A lone tryptophan, set in a helix, was the most distinctive residue of the site examined on the target, a tyrosine specific protein phosphatases domain-containing protein from Bacillota. The rest of the site mixed nonpolar, polar and charged residues from helices, strands and loops. All structures and binding effects described here were inferred by computation, not observed in experiments.

The target had the sequence: MFEPQWVIPGVLARSARPGRALGPYAEAPREEVDSWLAVLKEMGIRSIICLLDDKHLCLYKDLPEGLVEYYRACGFNAAHIMVRDPVLGGVVTDEALQKVWMAYQEMPKPVLIHCSAGRDRTGKAIDYILKMMERKQQKQ

The starting binder, a nanobody of 116 residues, had the sequence: QLQLVESGGGLVQAGGSLRLSCTASGSAMFMGWFRQGPGKEREFVAVILVSDGSAYYVDSVKGRFTISRDNAKNTLYLQMNSLKSEDTAVYYCAAFTVSNGRKFYWGKGTRVTVSS

The predicted pose of the binder on its target:
Amino acid sequence: MFEPQWVIPGVLARSARPGRALGPYAEAPREEVDSWLAVLKEMGIRSIICLLDDKHLCLYKDLPEGLVEYYRACGFNAAHIMVRDPVLGGVVTDEALQKVWMAYQEMPKPVLIHCSAGRDRTGKAIDYILKMMERKQQKQ
Amino acid sequence: QLQLVESGGGLVQAGGSLRLSCTASGSAMFMGWFRQGPGKEREFVAVILVSDGSAYYVDSVKGRFTISRDNAKNTLYLQMNSLKSEDTAVYYCAAFTVSNGRKFYWGKGTRVTVSS
Repeated sequence: MFEPQWVIPGVLARSARPGRALGPYAEAPREEVDSWLAVLKEMGIRSIICLLDDKHLCLYKDLPEGLVEYYRACGFNAAHIMVRDPVLGGVVTDEALQKVWMAYQEMPKPVLIHCSAGRDRTGKAIDYILKMMERKQQKQ
Repeated sequence: QLQLVESGGGLVQAGGSLRLSCTASGSAMFMGWFRQGPGKEREFVAVILVSDGSAYYVDSVKGRFTISRDNAKNTLYLQMNSLKSEDTAVYYCAAFTVSNGRKFYWGKGTRVTVSS
């Protein structure tokens, strides 16, 4: 499980979903989401990319507008790019990675990316972004 | 090993200006400034993407600080205007490389003291 942390300070961060410390499939109350968002604000995060599937999004029953809309209501730019949980046979597709790269480029920095644990789906998204940044630097 | 050498720190009155410099021995994907105030954790101040000059700032310095880079001299700058006592810190130059295994390099820091 990843606490909110920098990959590139001031540019790109990663995290587990809010409330993940309560358990992999534990429901997360609003207070856990608010505490997590407060940490993100302290870090100066402007944008959030959420990779959660519907199974994990259903864990936020205290948020009638849904987790991603709640991020927006709290002043963050947010994108939801669903990637099915690998435990359920999900695969991070090239299409999903391309959507992450497009969103990252358009969103105000710093950008935080999260899935459930912040490890597998988030790790692949981060690796793709860094690869694409490197390619862009080499062309220029 | 990428080496980073900061200069330009000093004592300045509140409301004043100071320009920090950092000379790098090689290239990086990002270069930036961090600071550590008395009794505080090291915090992000500003970062620049070397390829296109895109810059990002912590909210507390937006509009007052400007990060820039001289490509010919391989030198990073931080222009600090309208300085406040809370800007007092040791300022560190940092660089991030991908070609050497996603590694951060740090300078030794330069002290900035803002007096009332």

Residues were numbered sequentially along each chain, not by an antibody convention. Each design was made from, and compared with, the best one so far, termed the reference.

The first design carried D52N, at a binder aspartate whose contacts were unknown because the starting nanobody could not be placed reliably on the target. It was predicted to come out behind the reference. The asparagine variant was no easier to place, so the cost of removing the charge had no structural explanation.

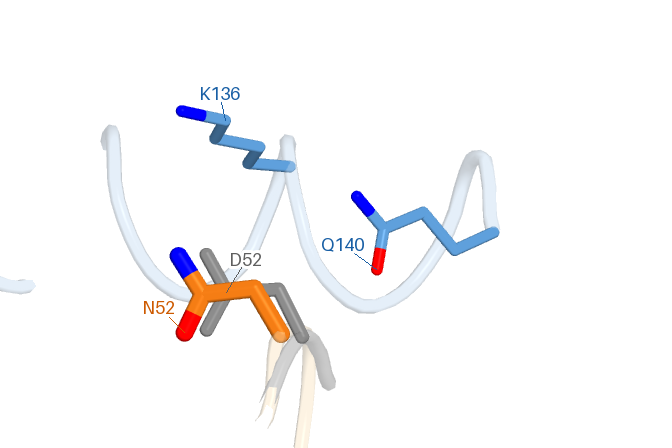
The D52N replacement is shown with target K136 and Q140, with the old side chain in gray, the new one in orange and target residues in blue. These views use one predicted model apiece and draw its polar contacts as dashes; the text goes by what most predictions agree on, which may be fewer bonds.

S51T added a methyl group to a binder serine that likewise had no assignable partners. Predicted binding held about steady. The position of the nanobody remained uncertain, and the starting sequence stayed as the reference.

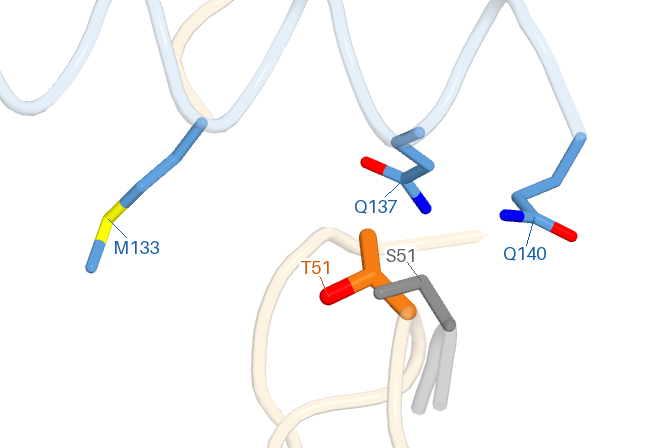
S51T is shown with target M133, Q137 and Q140.

R102N exchanged a long, positively charged binder side chain, also of unknown contacts, for a short amide. With this replacement applied, binding was expected to go down. Again no dependable pose emerged to account for the loss.

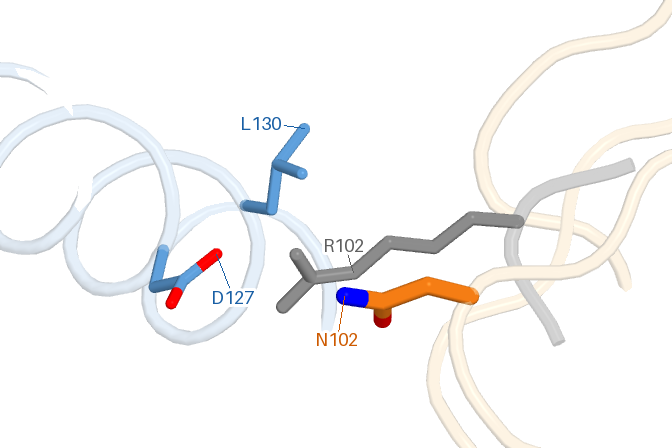
R102N appears alongside target D127 and L130.

Next came M29L, which put a branched leucine in place of a flexible binder methionine with no established contacts. Relative to the reference, computed affinity was greatly raised. The nanobody now took a well-defined pose, with L29 lying against L130, M133 and E134 on a helical stretch of the target. Leucine has fewer conformations to give up on binding and may have fitted this surface more closely. The M29L design became the reference.

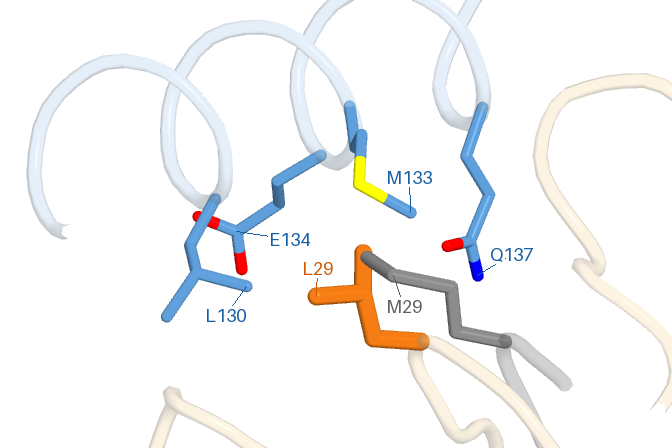
M29L is drawn with target L130, M133, E134 and Q137.

L29Y replaced that same leucine, seated on target L130, M133 and E134, with tyrosine. The design was predicted to fall far behind the reference. The defined pose disappeared, suggesting that a large ring with a polar tip could not sit where the compact leucine had.

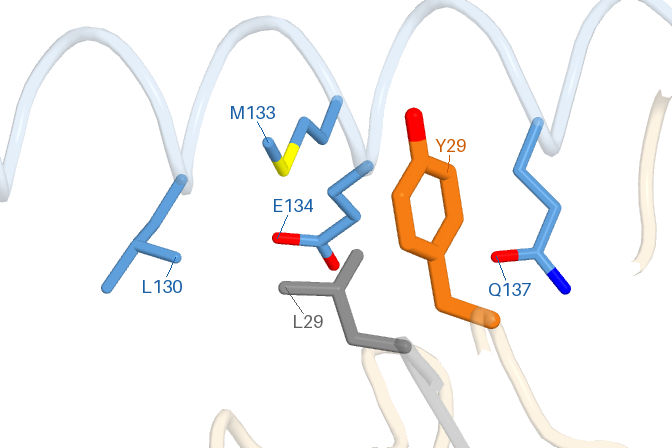
L29Y is drawn with target L130, M133, E134 and Q137.

L49G removed a binder side chain that touched target V11, in a strand, and M133, in a helix. Modelled binding worsened sharply. Glycine made no lasting contact with the target. Binder F30 moved from target P9 to V11 and M133, binder V47 also reached V11, and binder L29 lost L130 and E134. The neighbouring residues seemed to have shifted toward the vacated space at the expense of their own packing.

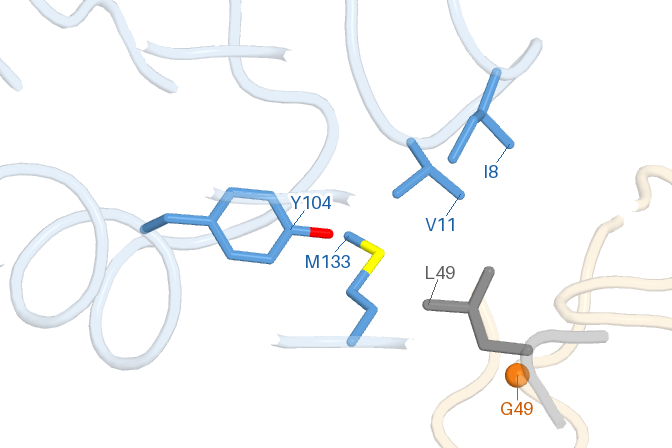
L49G is shown with target I8, V11, Y104 and M133.

S51F introduced an aromatic ring at a binder serine that lay against target M133 and K136 and formed a backbone hydrogen bond to Q140. Once it was applied, binding was predicted to go up. F51 kept M133 and K136 and extended to Q137 and to the site's tryptophan, W101. Burying the ring among these helical residues apparently outweighed the loss of a salt bridge between binder D52 and target K136. The replacement was carried forward, making M29L/S51F the reference.

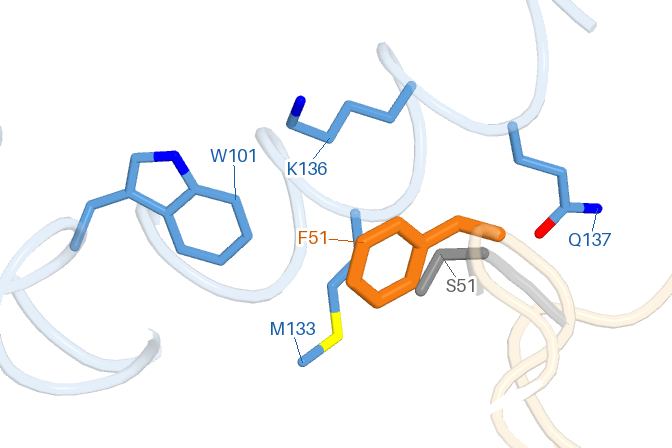
S51F appears with target W101, M133, K136 and Q137.

The next case was Y56W, at a binder tyrosine resting on target V11 and K109. Predicted affinity was neither appreciably raised nor lowered. Tryptophan retained both partners, added P110 and hydrogen-bonded to the backbone of G10, but the pose shifted. Binder L29 traded target L130 and E134 for Q137, while binder F30 traded P9 for V11 and M133. Gains and losses plausibly cancelled, and tyrosine was retained.

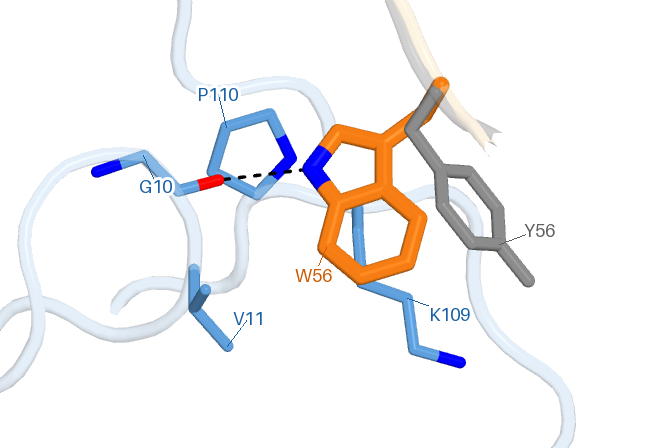
Y56W is shown with target G10, V11, K109 and P110, with the old binder laid onto the new pose.

F51M substituted a flexible chain for the binder ring that contacted target W101, M133, K136 and Q137. In the prediction, this design trailed the reference. Methionine preserved the contacts with M133, K136 and Q137 and made a backbone hydrogen bond to Q140, but did not reach W101. Serine had also missed the tryptophan, which pointed to aromatic packing as the likely advantage of phenylalanine.

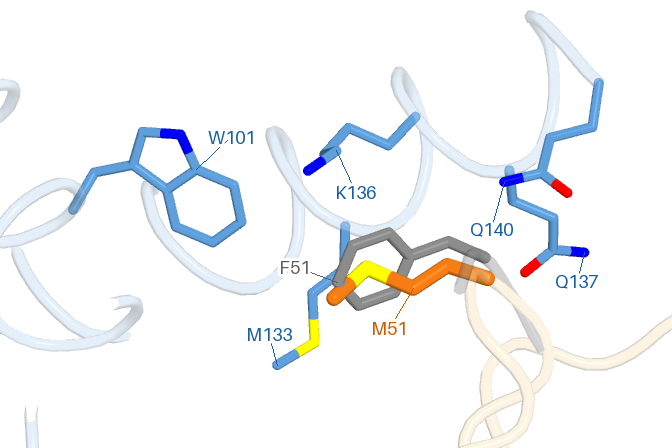
F51M is drawn with target W101, M133, K136, Q137 and Q140.

Y56L placed an aliphatic side chain where the binder tyrosine met target V11 and K109. The computed consequence was much weaker binding. Leucine touched the same residues, and binder F96 gained target I8 and L130, but binder L29 lost L130 and binder F30 lost P9. Those losses had been tolerated with tryptophan at position 56, so the missing aromatic face was a likelier cause.

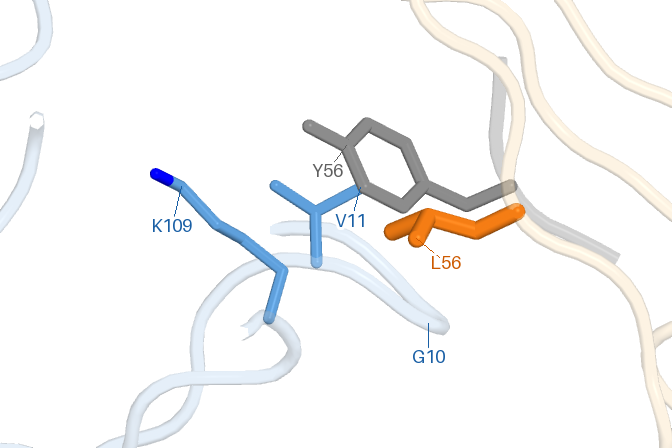
Y56L appears alongside target G10, V11 and K109.

L49F enlarged a binder leucine that, in the current reference, touched target I8. With this change, binding was expected to drop steeply. Phenylalanine reached V11 and M133 as well as I8, yet binder L29 left L130 and E134, and binder F30 left P9. Binder K62 also came close to the like-charged target R46. Taken with the glycine result, this suggested that position 49 needed a side chain of intermediate size for the surrounding interface to settle.

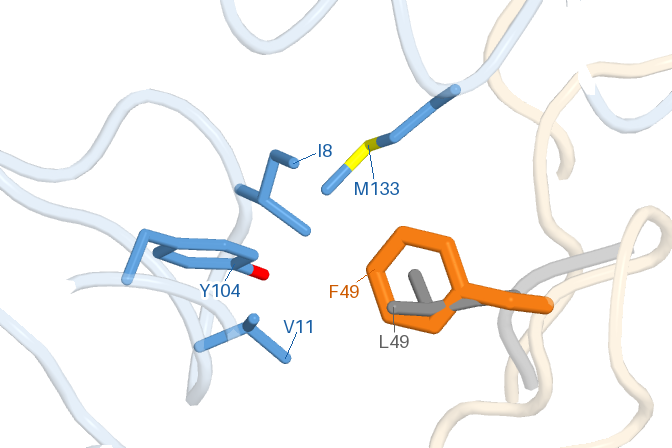
L49F is shown with target I8, V11, Y104 and M133.

A28S concerned a binder alanine whose backbone hydrogen-bonded to target Q137. Against the reference, modelled affinity was essentially unchanged. Serine made the same bond, as was reasonable for an interaction that did not use the side chain, and alanine was kept.

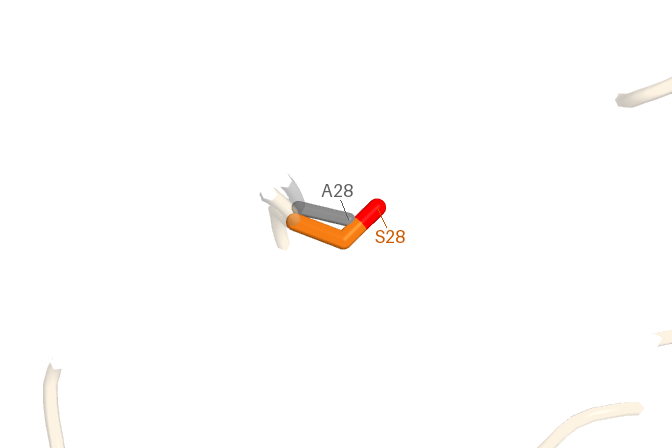
A28S is shown with no target residue near enough to be drawn.

F30Y added a hydroxyl to the binder ring lying on target I8 and P9. The design was computed to finish well behind the reference. Tyrosine kept both contacts and gained a hydrogen bond to the backbone of target V7, so the contacts did not explain the large loss. One possibility was that stripping water from the hydroxyl cost more than the bond returned.

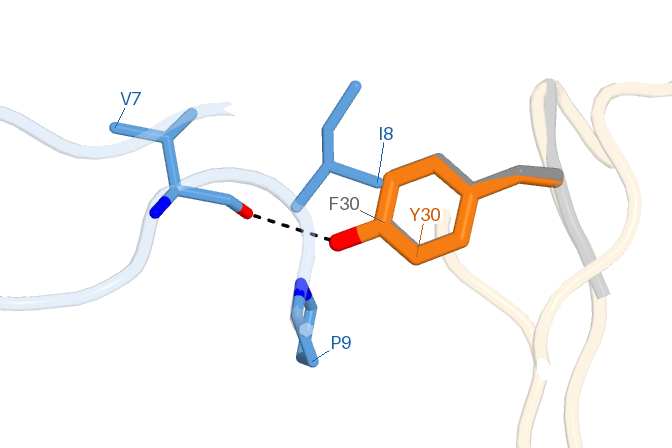
F30Y is drawn with target V7, I8 and P9.

V50M lengthened a binder side chain in contact with target Q137. Binding was predicted to hold at about the same level. Methionine still lay against Q137 and added a backbone hydrogen bond to Q140, a gain perhaps offset by its flexibility. The replacement was not adopted.

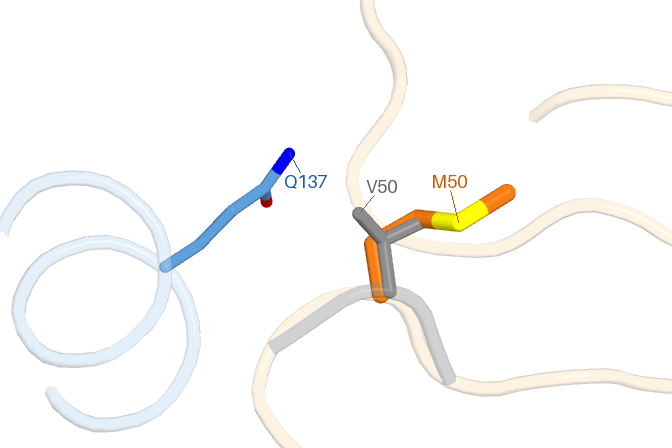
V50M appears with target Q137.

R102S shortened the binder arginine, which in the now defined pose formed a salt bridge with target D127 and leaned on L130. When it was applied, computed binding went down. Serine only grazed L130 and made no salt bridge, implying that the charge of arginine, its reach or both had been useful. The earlier asparagine result agreed with this reading, although it had lacked a reliable structure.

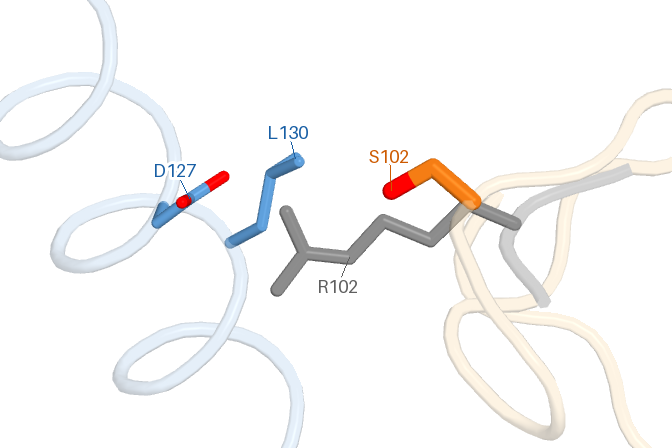
R102S is shown with target D127 and L130.

With V50F, the binder valine beside target Q137 gave way to an aromatic residue. Relative to the reference, predicted affinity was raised. F50 had the same partner, so the contacts at this position did not account for the gain, though a rigid, flat ring may have covered the glutamine better than valine or methionine did. This replacement was kept.

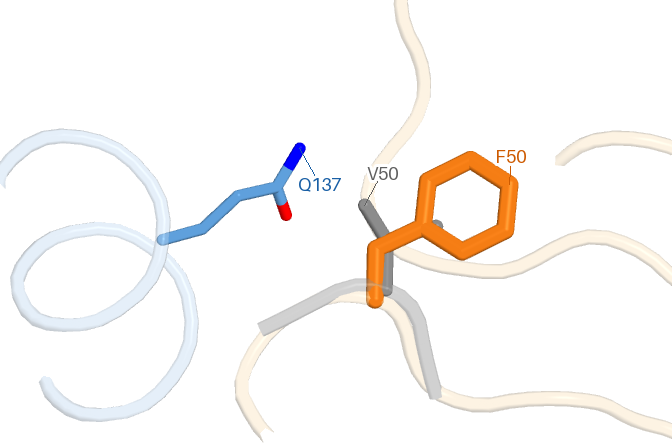
V50F is drawn with target Q137.

The best design overall was therefore M29L/S51F/V50F, which had a confidently modelled interface and was predicted to bind far better than the starting nanobody.

Its sequence was: QLQLVESGGGLVQAGGSLRLSCTASGSALFMGWFRQGPGKEREFVAVILFFDGSAYYVDSVKGRFTISRDNAKNTLYLQMNSLKSEDTAVYYCAAFTVSNGRKFYWGKGTRVTVSS

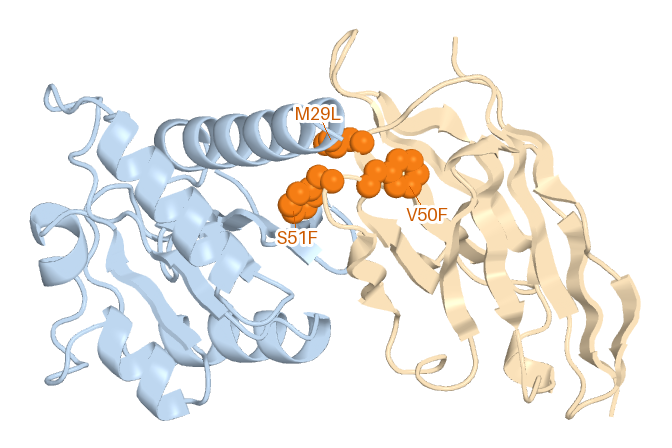
The whole final complex is shown with the target in pale blue, the binder in pale orange and the side chains that differ from the start as orange spheres.

Taken together, the predictions favored a largely nonpolar binder surface spanning two parts of the target. On the helical part, they preferred a compact leucine at binder position 29 against L130, M133 and E134, a phenylalanine at 51 that reached W101 across M133, K136 and Q137, and another phenylalanine at 50 against Q137. Arginine at binder position 102 complemented target D127 despite lying near target R14. Backbone hydrogen bonds ran from binder position 51 to Q140 and from position 28, where alanine and serine served equally, to Q137. On the strands and loops, the predictions favored phenylalanine at binder position 30 over I8 and P9, an aromatic residue at 56 against V11 and K109, and leucine at 49, although that leucine made no steady target contact in the final model. Binder F34, F44 and F104 also gathered around target P9 but were never varied.

The predictions weighed most heavily against tyrosine at binder position 29 or 30, glycine or phenylalanine at 49 and leucine at 56, and less heavily against methionine at 51 and short neutral residues at 102. Asparagine at 52 was also disfavored, though only tried in the starting design. Extra contacts or hydrogen bonds were not enough in themselves: predicted binding was best when side chains matched the local surface in size and shape and left the neighbouring packing intact.